# Nanobody substitutions at the surface of a SnoaL-like protein

The site on this SnoaL-like domain-containing protein from Pseudomonadota poses a mixed chemical problem. Nonpolar side chains lie among charged groups and exposed backbone, spread over helices, strands and loops. A binder has to cover the nonpolar surface without leaving polar groups buried and unpaired.

Target sequence: MSMDTDPIRRFLHTQAACWNAGDKAGFLSAYREAAPAGLTIEYVGQPASDGWPVLDAMWARQNAAIAIEEVALIVNGNEAACHNRNLVRGTERAIETIELYRFDSEGRLAVRYFIARP

Starting nanobody (VHH): EVQLLESGGGEVQPGGSLRLSCAASGFTFSKNIMSWYRQAPGKQREWVSTIDDDGKINYAESVKGRFTISRDNAKNTLYLQMSSLRAEDTAVYYCAKDALEDSGYYYLPFLYWGQGTLVTVKP

Predicted starting complex, target first:
């Protein structure tokens, strides 16, 4: 299907599916394929930093407790905006995020998280 | 400092029962959501059960009807009563404190974990 041939959409769906399945190797591999020249992650309000340690910490602290539900995804050129609900297992709580993804021509990915406070 | 100390693990035959305990300190236990997780060899850690500060309880489908979570706020202790144990329940069991009250520092929730207690259900 042509809808799943968009590499950005495929990456975003793959990394979320791996997260929900508990597949750390697949999750990290999706990011390595998307960001062969580097990854930065910014929690909006704090400086951006090297994304690889951030992904490792995110997995270690949150993967077991959080399931991702995509609410909306818009891809336009080399950028994407995703609204996720981050469901806290065993509760009715969810943390809303808006996540911005920017891919450059040199193979770098910059991710910015806008996170609703509980 | 948050501390969570699990105990009560051991070896058991299929169909047997065990009761796990988790002694908690360093936070207001009665105001926190508490959970059990487990990690089987070679697998990722998975959620088992949660009890919130109002006493609302939820279970993973795989343990529903066999495991019972409870808390004793006077003793700062979380419990997991496991019955009808199966080989697939073999895992290190972890007590977890939900960190949502601290999430402003990291913007997403994360868990504080205990050291774990091993449950082995013999084949």
């Amino acid at each position: 299907m042509s809808m799943d041939t968009d590499p950005i959409r495929r990456f975003l769906h793959t990394q979320a599916a791996c997260w929900n399945a508990g597949d750390k190797a697949g999750f990290l591999s999706a990011y390595r394929e998307a960001a062969p020249a580097g990854l930065t992650i910014e929690y909006v309000g704090q400086p951006a930093s090297d994304g690889w340690p951030v992904l490792d910490a995110m997995w270690a602290r949150q993967n077991a407790a959080i399931a991702i539900e995509e609410v909306a995804l818009i891809v336009n050129g080399n950028e994407a905006a995703c609204h996720n609900r981050n469901l806290v297992r065993g509760t009715e709580r969810a943390i809303e995020t808006i996540e911005l993804y920017r891919f450059d021509s040199e193979g770098r990915l910059a991710v910015r998280y806008f996170i609703a406070r509980p | 400092e948050v501390q969570l100390l699990e105990s009560g693990g051991g070896e058991v035959q299929p169909g047997g029962s065990l009761r796990l305990s988790c002694a908690a300190s360093g936070f207001t236990f009665s105001k926190n959501i508490m959970s059990w997780y487990r990690q089987a060899p070679g697998k990722q850690r998975e959620w088992v059960s949660t009890i919130d500060d109002d006493g609302k309880i939820n279970y993973a489908e795989s343990v529903k009807g066999r495991f019972t979570i409870s808390r004793d706020n006077a003793k700062n202790t979380l419990y997991l009563q496991m019955s009808s144990l199966r080989a697939e329940d073999t895992a290190v069991y972890y007590c977890a404190k939900d960190a949502l009250e601290d999430s402003g520092y990291y913007y997403l929730p994360f868990l504080y974990w205990g050291q774990g207690t091993l449950v082995t259900v013999k084949p």

All structures and binding outcomes here are computed rather than measured. Numbering is sequential along each chain and follows no antibody scheme. Each variant is compared with the parent sequence, the best design so far.

## Phe110→Tyr

After Phe110→Tyr in CDR3, the binder is predicted to hold the target about as tightly as the parent sequence does. Either ring rests against target Arg61, so the hydroxyl appears to add nothing. Phe110 stays.

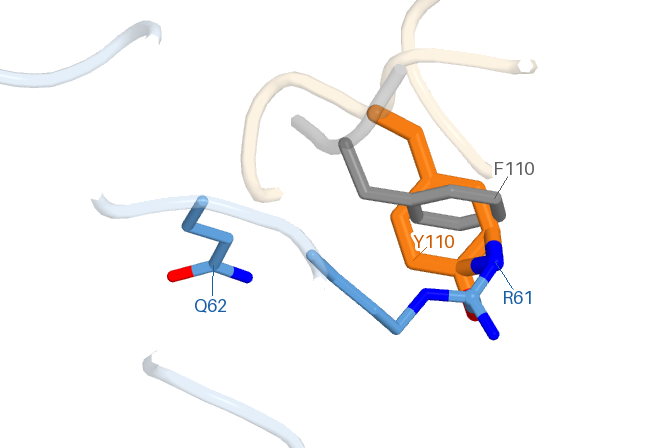
Phe110→Tyr, with the old side chain gray, the new one orange, and target Arg61 and Gln62 blue. Here and below, any dashes link polar atoms that lie close in one sampled model; some don't hold up in repeat predictions, and the text doesn't count them.

## Leu108→Phe + Pro109→Asn

This CDR3 pair improves predicted target engagement. Leu108 touches only target Ile115, whereas Phe108 also reaches Trp19, Tyr43, Met58, Gln62 and Asn86. Pro109 contacts target Ile95 and hydrogen-bonds through its backbone to Gln62; Asn109 lies against Arg61 and also bonds to Gln62.

Binder Phe110 moves from target Arg61 to Ile66 and Ile95, gaining a backbone hydrogen bond to Gln62. A larger ring and a freer backbone may together fill the site better. Both substitutions are carried forward.

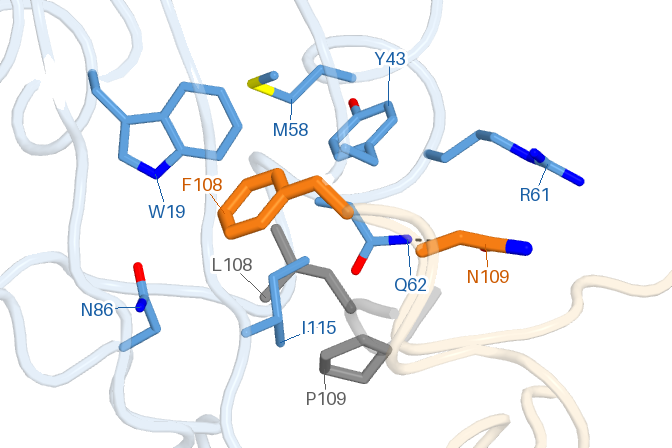
Leu108→Phe + Pro109→Asn with target Trp19, Tyr43, Met58, Arg61, Gln62, Asn86 and Ile115.

## Leu111→Pro

If Leu111→Pro is made in CDR3, binding is expected to be better. Leucine touches target Ala65; proline keeps that contact, adds Arg61 and Gln62, and makes a backbone hydrogen bond to Arg61. The pose shifts, bringing binder Tyr106 onto target Ile95 and binder Phe110 onto target Val88, although binder Asn109 loses its bond to target Gln62. Proline plausibly holds the loop in a shape that suits the target helix. It joins the parent sequence.

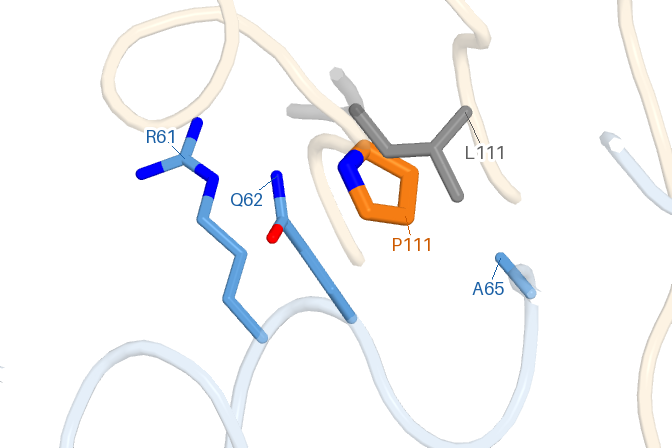
Leu111→Pro with target Arg61, Gln62 and Ala65.

## Leu100→Tyr + Pro111→Trp

After these CDR3 substitutions, the modelled binder holds on far more loosely. Leu100 contacts target Arg93 and Ile95, but Tyr100 finds no lasting partner. Trp111 spreads over target Arg61, Ala65, Ile66 and Val88 without proline's backbone hydrogen bond. The pose shifts, and binder Phe110 loses target Ile66 and its bond to Gln62, suggesting that the indole crowds it. The pair is dropped.

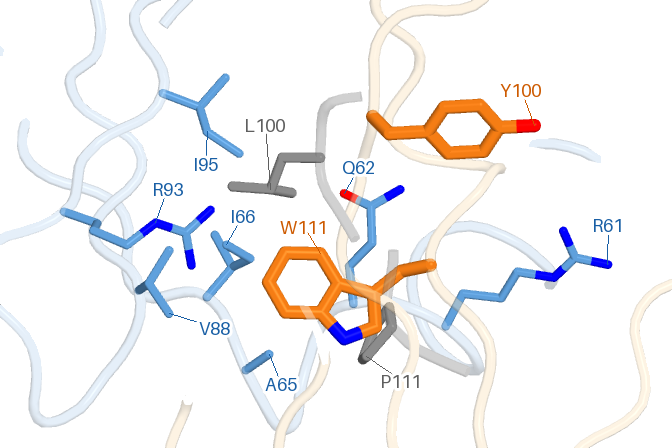
Leu100→Tyr + Pro111→Trp with target Arg61, Gln62, Ala65, Ile66, Val88, Arg93 and Ile95.

## Phe110→Ser

Phe110→Ser sharply reduces predicted engagement. The ring covers target Ala65, Ile66 and Val88, while serine only grazes Arg61 and lacks the backbone bond to Gln62. Binder Pro111 also loses its hold on target Arg61. A small polar group apparently can neither cover this nonpolar patch nor support its neighbour, and Phe110 is retained.

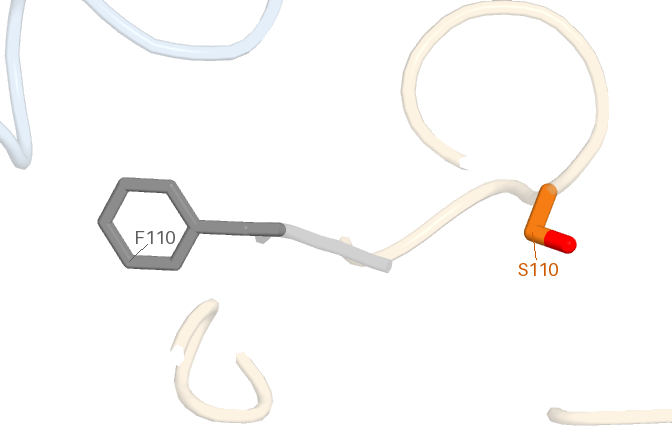
Phe110→Ser, with the old binder laid onto the new pose and no target residue near enough to draw.

## Phe108→Trp + Pro111→Tyr

If both CDR3 residues are enlarged in this way, binding is expected to be far poorer. In the parent sequence, each makes a backbone hydrogen bond to target Arg61. The variant cannot be placed reliably on the target, so crowding is only a possible explanation. Neither substitution is kept.

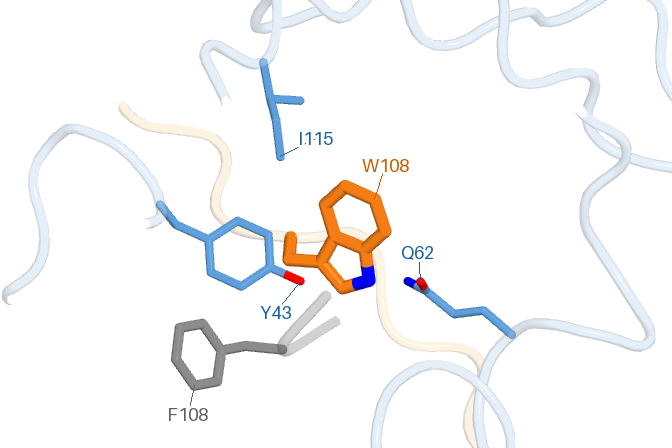
Phe108→Trp, laid onto the earlier design's pose, with target Tyr43, Gln62 and Ile115.

## Leu100→Tyr

After Leu100→Tyr alone, the predicted hold is about as tight as before. Leucine's contacts with target Arg93 and Ile95 again disappear, so they seem dispensable. This points to Pro111→Trp as the likely source of the earlier pair's large loss. Leu100 stays.

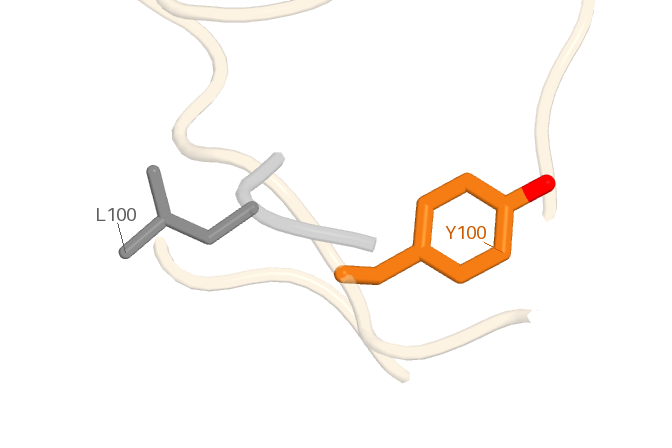
Leu100→Tyr, with the old binder laid onto the new pose and no target residue within drawing range.

## Asp98→Asn + Asn109→Pro

Computed engagement falls steeply with this CDR3 pair. Asn98 firms up a marginal contact with target Val88, and Pro109 trades a glancing contact with target Arg61 for Ile95. In the shifted pose, binder Asp52 and Asp54 gain salt bridges to target Arg93. However, binder Tyr106 and Tyr107 leave target Ile95 and Tyr43, respectively, and binder Phe110 loses its bond to target Gln62. The disturbance to CDR3 seems to outweigh the gains, and the pair is discarded.

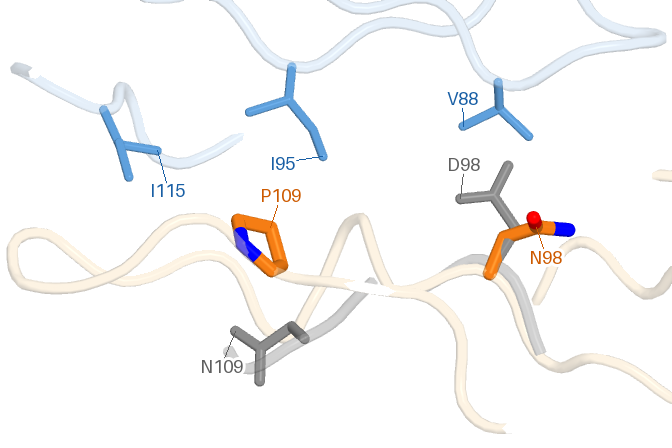
Asp98→Asn + Asn109→Pro, with the old binder laid onto the new pose, beside target Val88, Ile95 and Ile115.

## Tyr106→Phe + Phe110→His

If these CDR3 substitutions are made, predicted binding is much poorer. Tyr106 ordinarily lies on target Ile95, Ile115 and Pro118, and binder Phe110 on the nonpolar patch. No dependable pose emerges. Histidine may be too polar for that patch, but the missing tyrosine hydroxyl could also matter. The parent sequence stands.

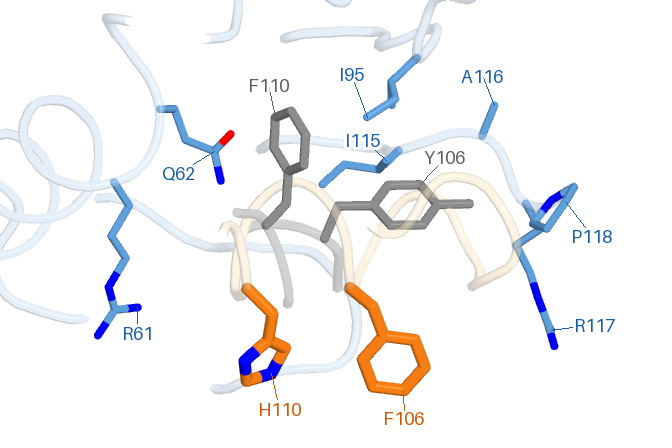
Tyr106→Phe + Phe110→His with target residues including Arg61, Gln62, Ile95, Ile115 and Pro118.

## Thr50→Asp + Tyr107→Phe

After Thr50→Asp in CDR2 and Tyr107→Phe in CDR3, the binder is expected to hold on far more loosely. Thr50 sits against target Gly90, and Tyr107 against target Tyr43 and Gln62. The variant's placement is uncertain, though burying a carboxylate beside the glycine could be costly. Both are set aside.

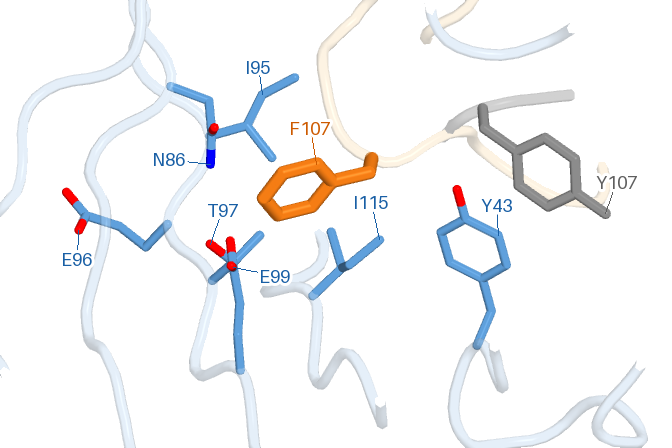
Tyr107→Phe, laid onto the earlier design's pose, with target residues including Tyr43, Asn86, Ile95 and Ile115.

## Asn58→Leu + Tyr107→Phe

This pair reduces predicted engagement. In CDR2, Leu58 touches target Gly90 but cannot reproduce asparagine's hydrogen bond to its backbone. Phe107 keeps target Tyr43 and Gln62, adding Asn86, Ile115 and a backbone bond to Gln62, while binder Tyr106 leaves target Ile95. The lost CDR2 bond may outweigh the extra packing, although neither substitution is tested alone. Neither is kept.

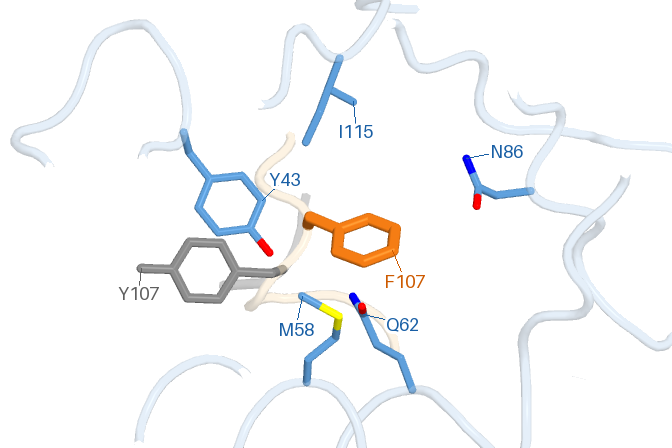
Tyr107→Phe with target Tyr43, Met58, Gln62, Asn86 and Ile115.

## Ile33→Trp + Phe110→Asn

If this pair is introduced, binding is expected to be far poorer. Ile33 in CDR1 normally rests on target Thr91 and Arg93. The variant has no trustworthy pose to inspect. Losing the binder's Phe110 ring could suffice, as it does with serine, so the effect of Trp33 is unknown. The pair is dropped.

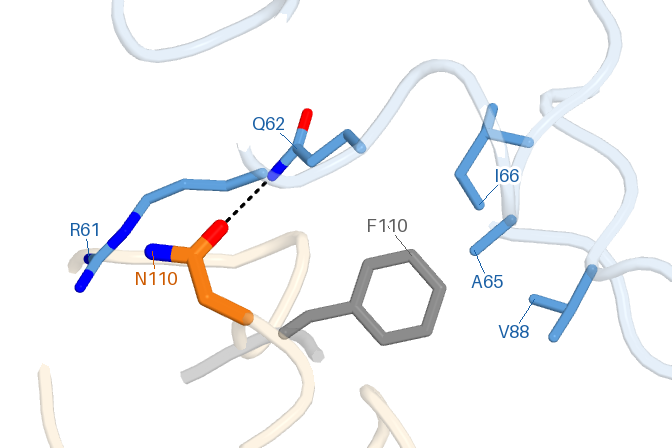
Phe110→Asn with target Arg61, Gln62, Ala65, Ile66 and Val88.

## Phe110→Glu + Tyr112→Asp

After these two CDR3 rings become acids, the predicted hold is much looser. Tyr112 only brushes target Arg61, whereas Phe110 covers nonpolar surface that would poorly compensate a carboxylate for lost water. That explanation remains an inference, since the variant has no well-defined pose. Both rings stay.

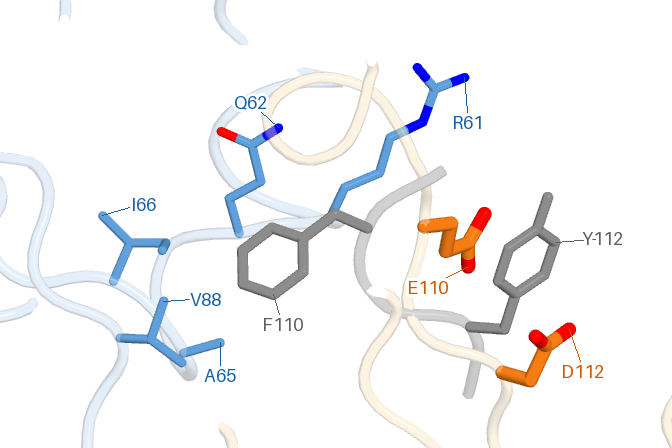
Phe110→Glu + Tyr112→Asp with target Arg61, Gln62, Ala65, Ile66 and Val88.

## Asp98→Asn + Pro111→Leu

Modelled engagement is greatly reduced by this pair. Binder position 98 remains at the edge of contact, skimming target Val88 and Thr91 instead of Val88 and Arg93. Leu111 retains only target Ala65, and binder Tyr106 and Phe110 lose the contacts that arrived with proline. Undoing that arrangement probably explains part of the loss. The parent sequence is unchanged.

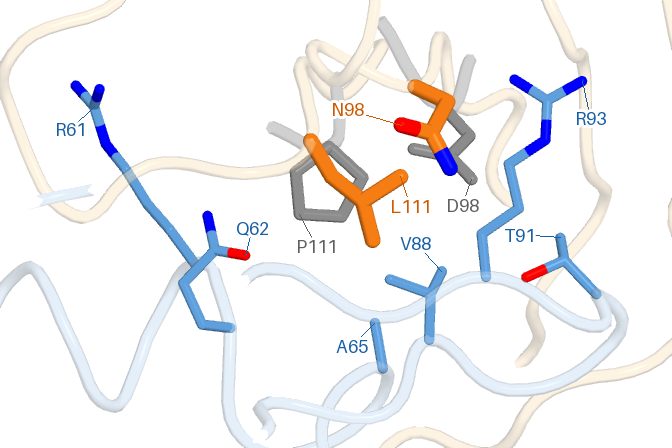
Asp98→Asn + Pro111→Leu with target Arg61, Gln62, Ala65, Val88, Thr91 and Arg93.

## Lys56→Arg + Pro111→Ala

If both are made, computed binding is far poorer. Lys56 in CDR2 forms a salt bridge with target Glu92, and Pro111 fits against the target helix. The new contacts cannot be assigned with confidence. Arginine preserves the charge, which makes the loss of proline's rigidity the likelier cause, though unproven. Neither goes forward.

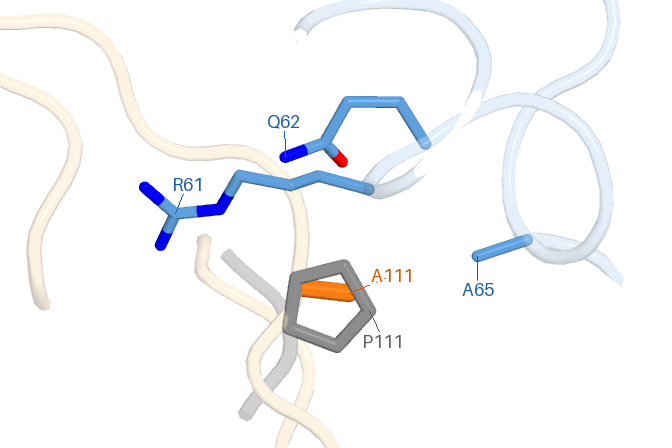
Pro111→Ala with target Arg61, Gln62 and Ala65.

## Ile33→Asp + Tyr112→Trp

After this pair, the binder is predicted to hold on far more loosely. Asp33 replaces isoleucine's packing against target Thr91 and Arg93 with a salt bridge to Arg93, and Trp112 meets target Arg61 more fully than tyrosine does. These contacts do not readily explain so large a loss; desolvating the aspartate is one possible cost. The variant is discarded.

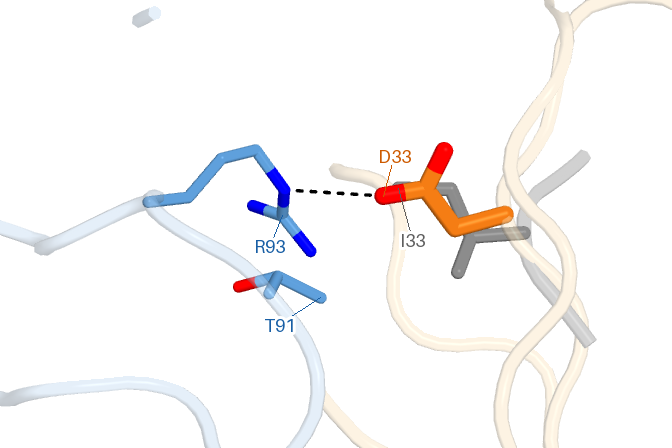
Ile33→Asp with target Thr91 and Arg93.

## Asp53→Glu + Asp98→Phe

Predicted engagement improves with this pair. In CDR2, Asp53 has no stable partner, but the longer Glu53 forms a salt bridge with target Arg93, as binder Asp52 now does too. In CDR3, Phe98 lies against target Ala65 and Val88, where aspartate hardly reaches. Binder Tyr106 loses target Ile95, and binder Phe110 loses target Ile66. Charge pairing, nonpolar coverage or both may account for the gain. Both substitutions enter the parent sequence.

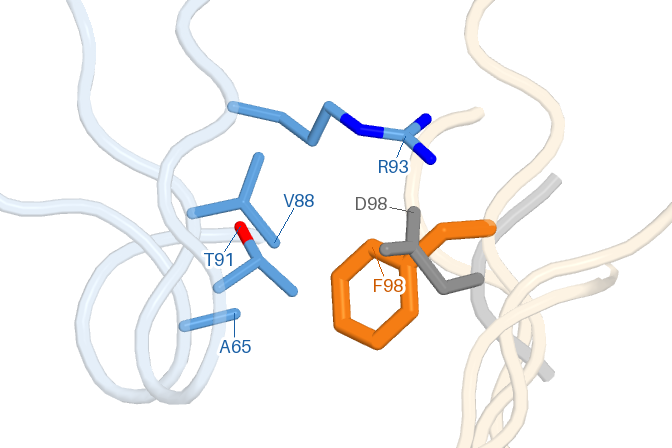
Asp98→Phe with target Ala65, Val88, Thr91 and Arg93.

## Ile33→Leu + Asp52→Glu

If these CDR1 and CDR2 substitutions are made, binding is expected to be comparable. Leu33 keeps target Thr91 but loses Arg93, while Glu52 preserves the salt bridge to target Arg93 and adds Thr91. Some packing by binder Thr50, Tyr107 and Phe110 is lost. The changes appear to balance, and the parent sequence stands.

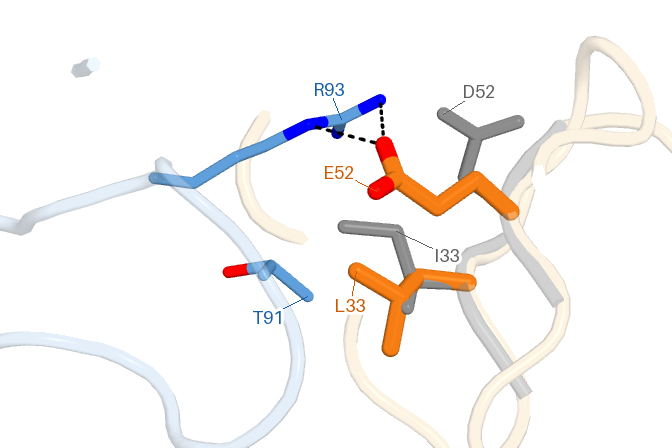
Ile33→Leu + Asp52→Glu with target Thr91 and Arg93.

## What the target wants from a binder

The best design carries Asp53→Glu + Asp98→Phe + Leu108→Phe + Pro109→Asn + Leu111→Pro. Its predicted binding is far better than that of the starting nanobody, and its interface is modelled with confidence.

Final sequence: EVQLLESGGGEVQPGGSLRLSCAASGFTFSKNIMSWYRQAPGKQREWVSTIDEDGKINYAESVKGRFTISRDNAKNTLYLQMSSLRAEDTAVYYCAKFALEDSGYYYFNFPYWGQGTLVTVKP

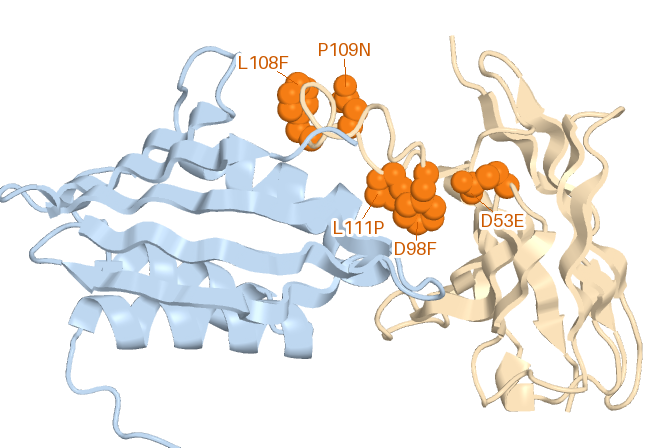
The whole final complex, with the target pale blue, the binder pale orange, and side chains that differ from the start as orange spheres.

The predictions favor a CDR3 whose backbone, from binder Tyr107 to Pro111, hydrogen-bonds to target Arg61 and Gln62 while its rings cover the adjacent nonpolar surface. The clearest evidence is for proline at binder position 111 and a large hydrophobic ring at 110, which ends up on target Val88 and Ile95. Binder Phe108, finally resting on target Tyr43, is favored together with binder Asn109.

Around the target loop at Gly90, the favored design combines packing with charge pairing. Binder Ile33 covers target Thr91, binder Asn58 bonds to the target Gly90 backbone, and binder Lys56 pairs with target Glu92. Acids at binder positions 52 and 53 meet target Arg93, and binder Phe98 covers target Ala65 and Val88, although the binder's Glu53 and Phe98 are supported only as a pair.

The predictions argue against small polar or charged residues at binder position 110 and against replacing its neighbour Pro111. More tentatively, they disfavor acids at binder positions 33 and 50 and the loss of the amide at 58. An added salt bridge or a broader contact does not reliably help when it comes at the expense of existing packing or CDR3 backbone bonds.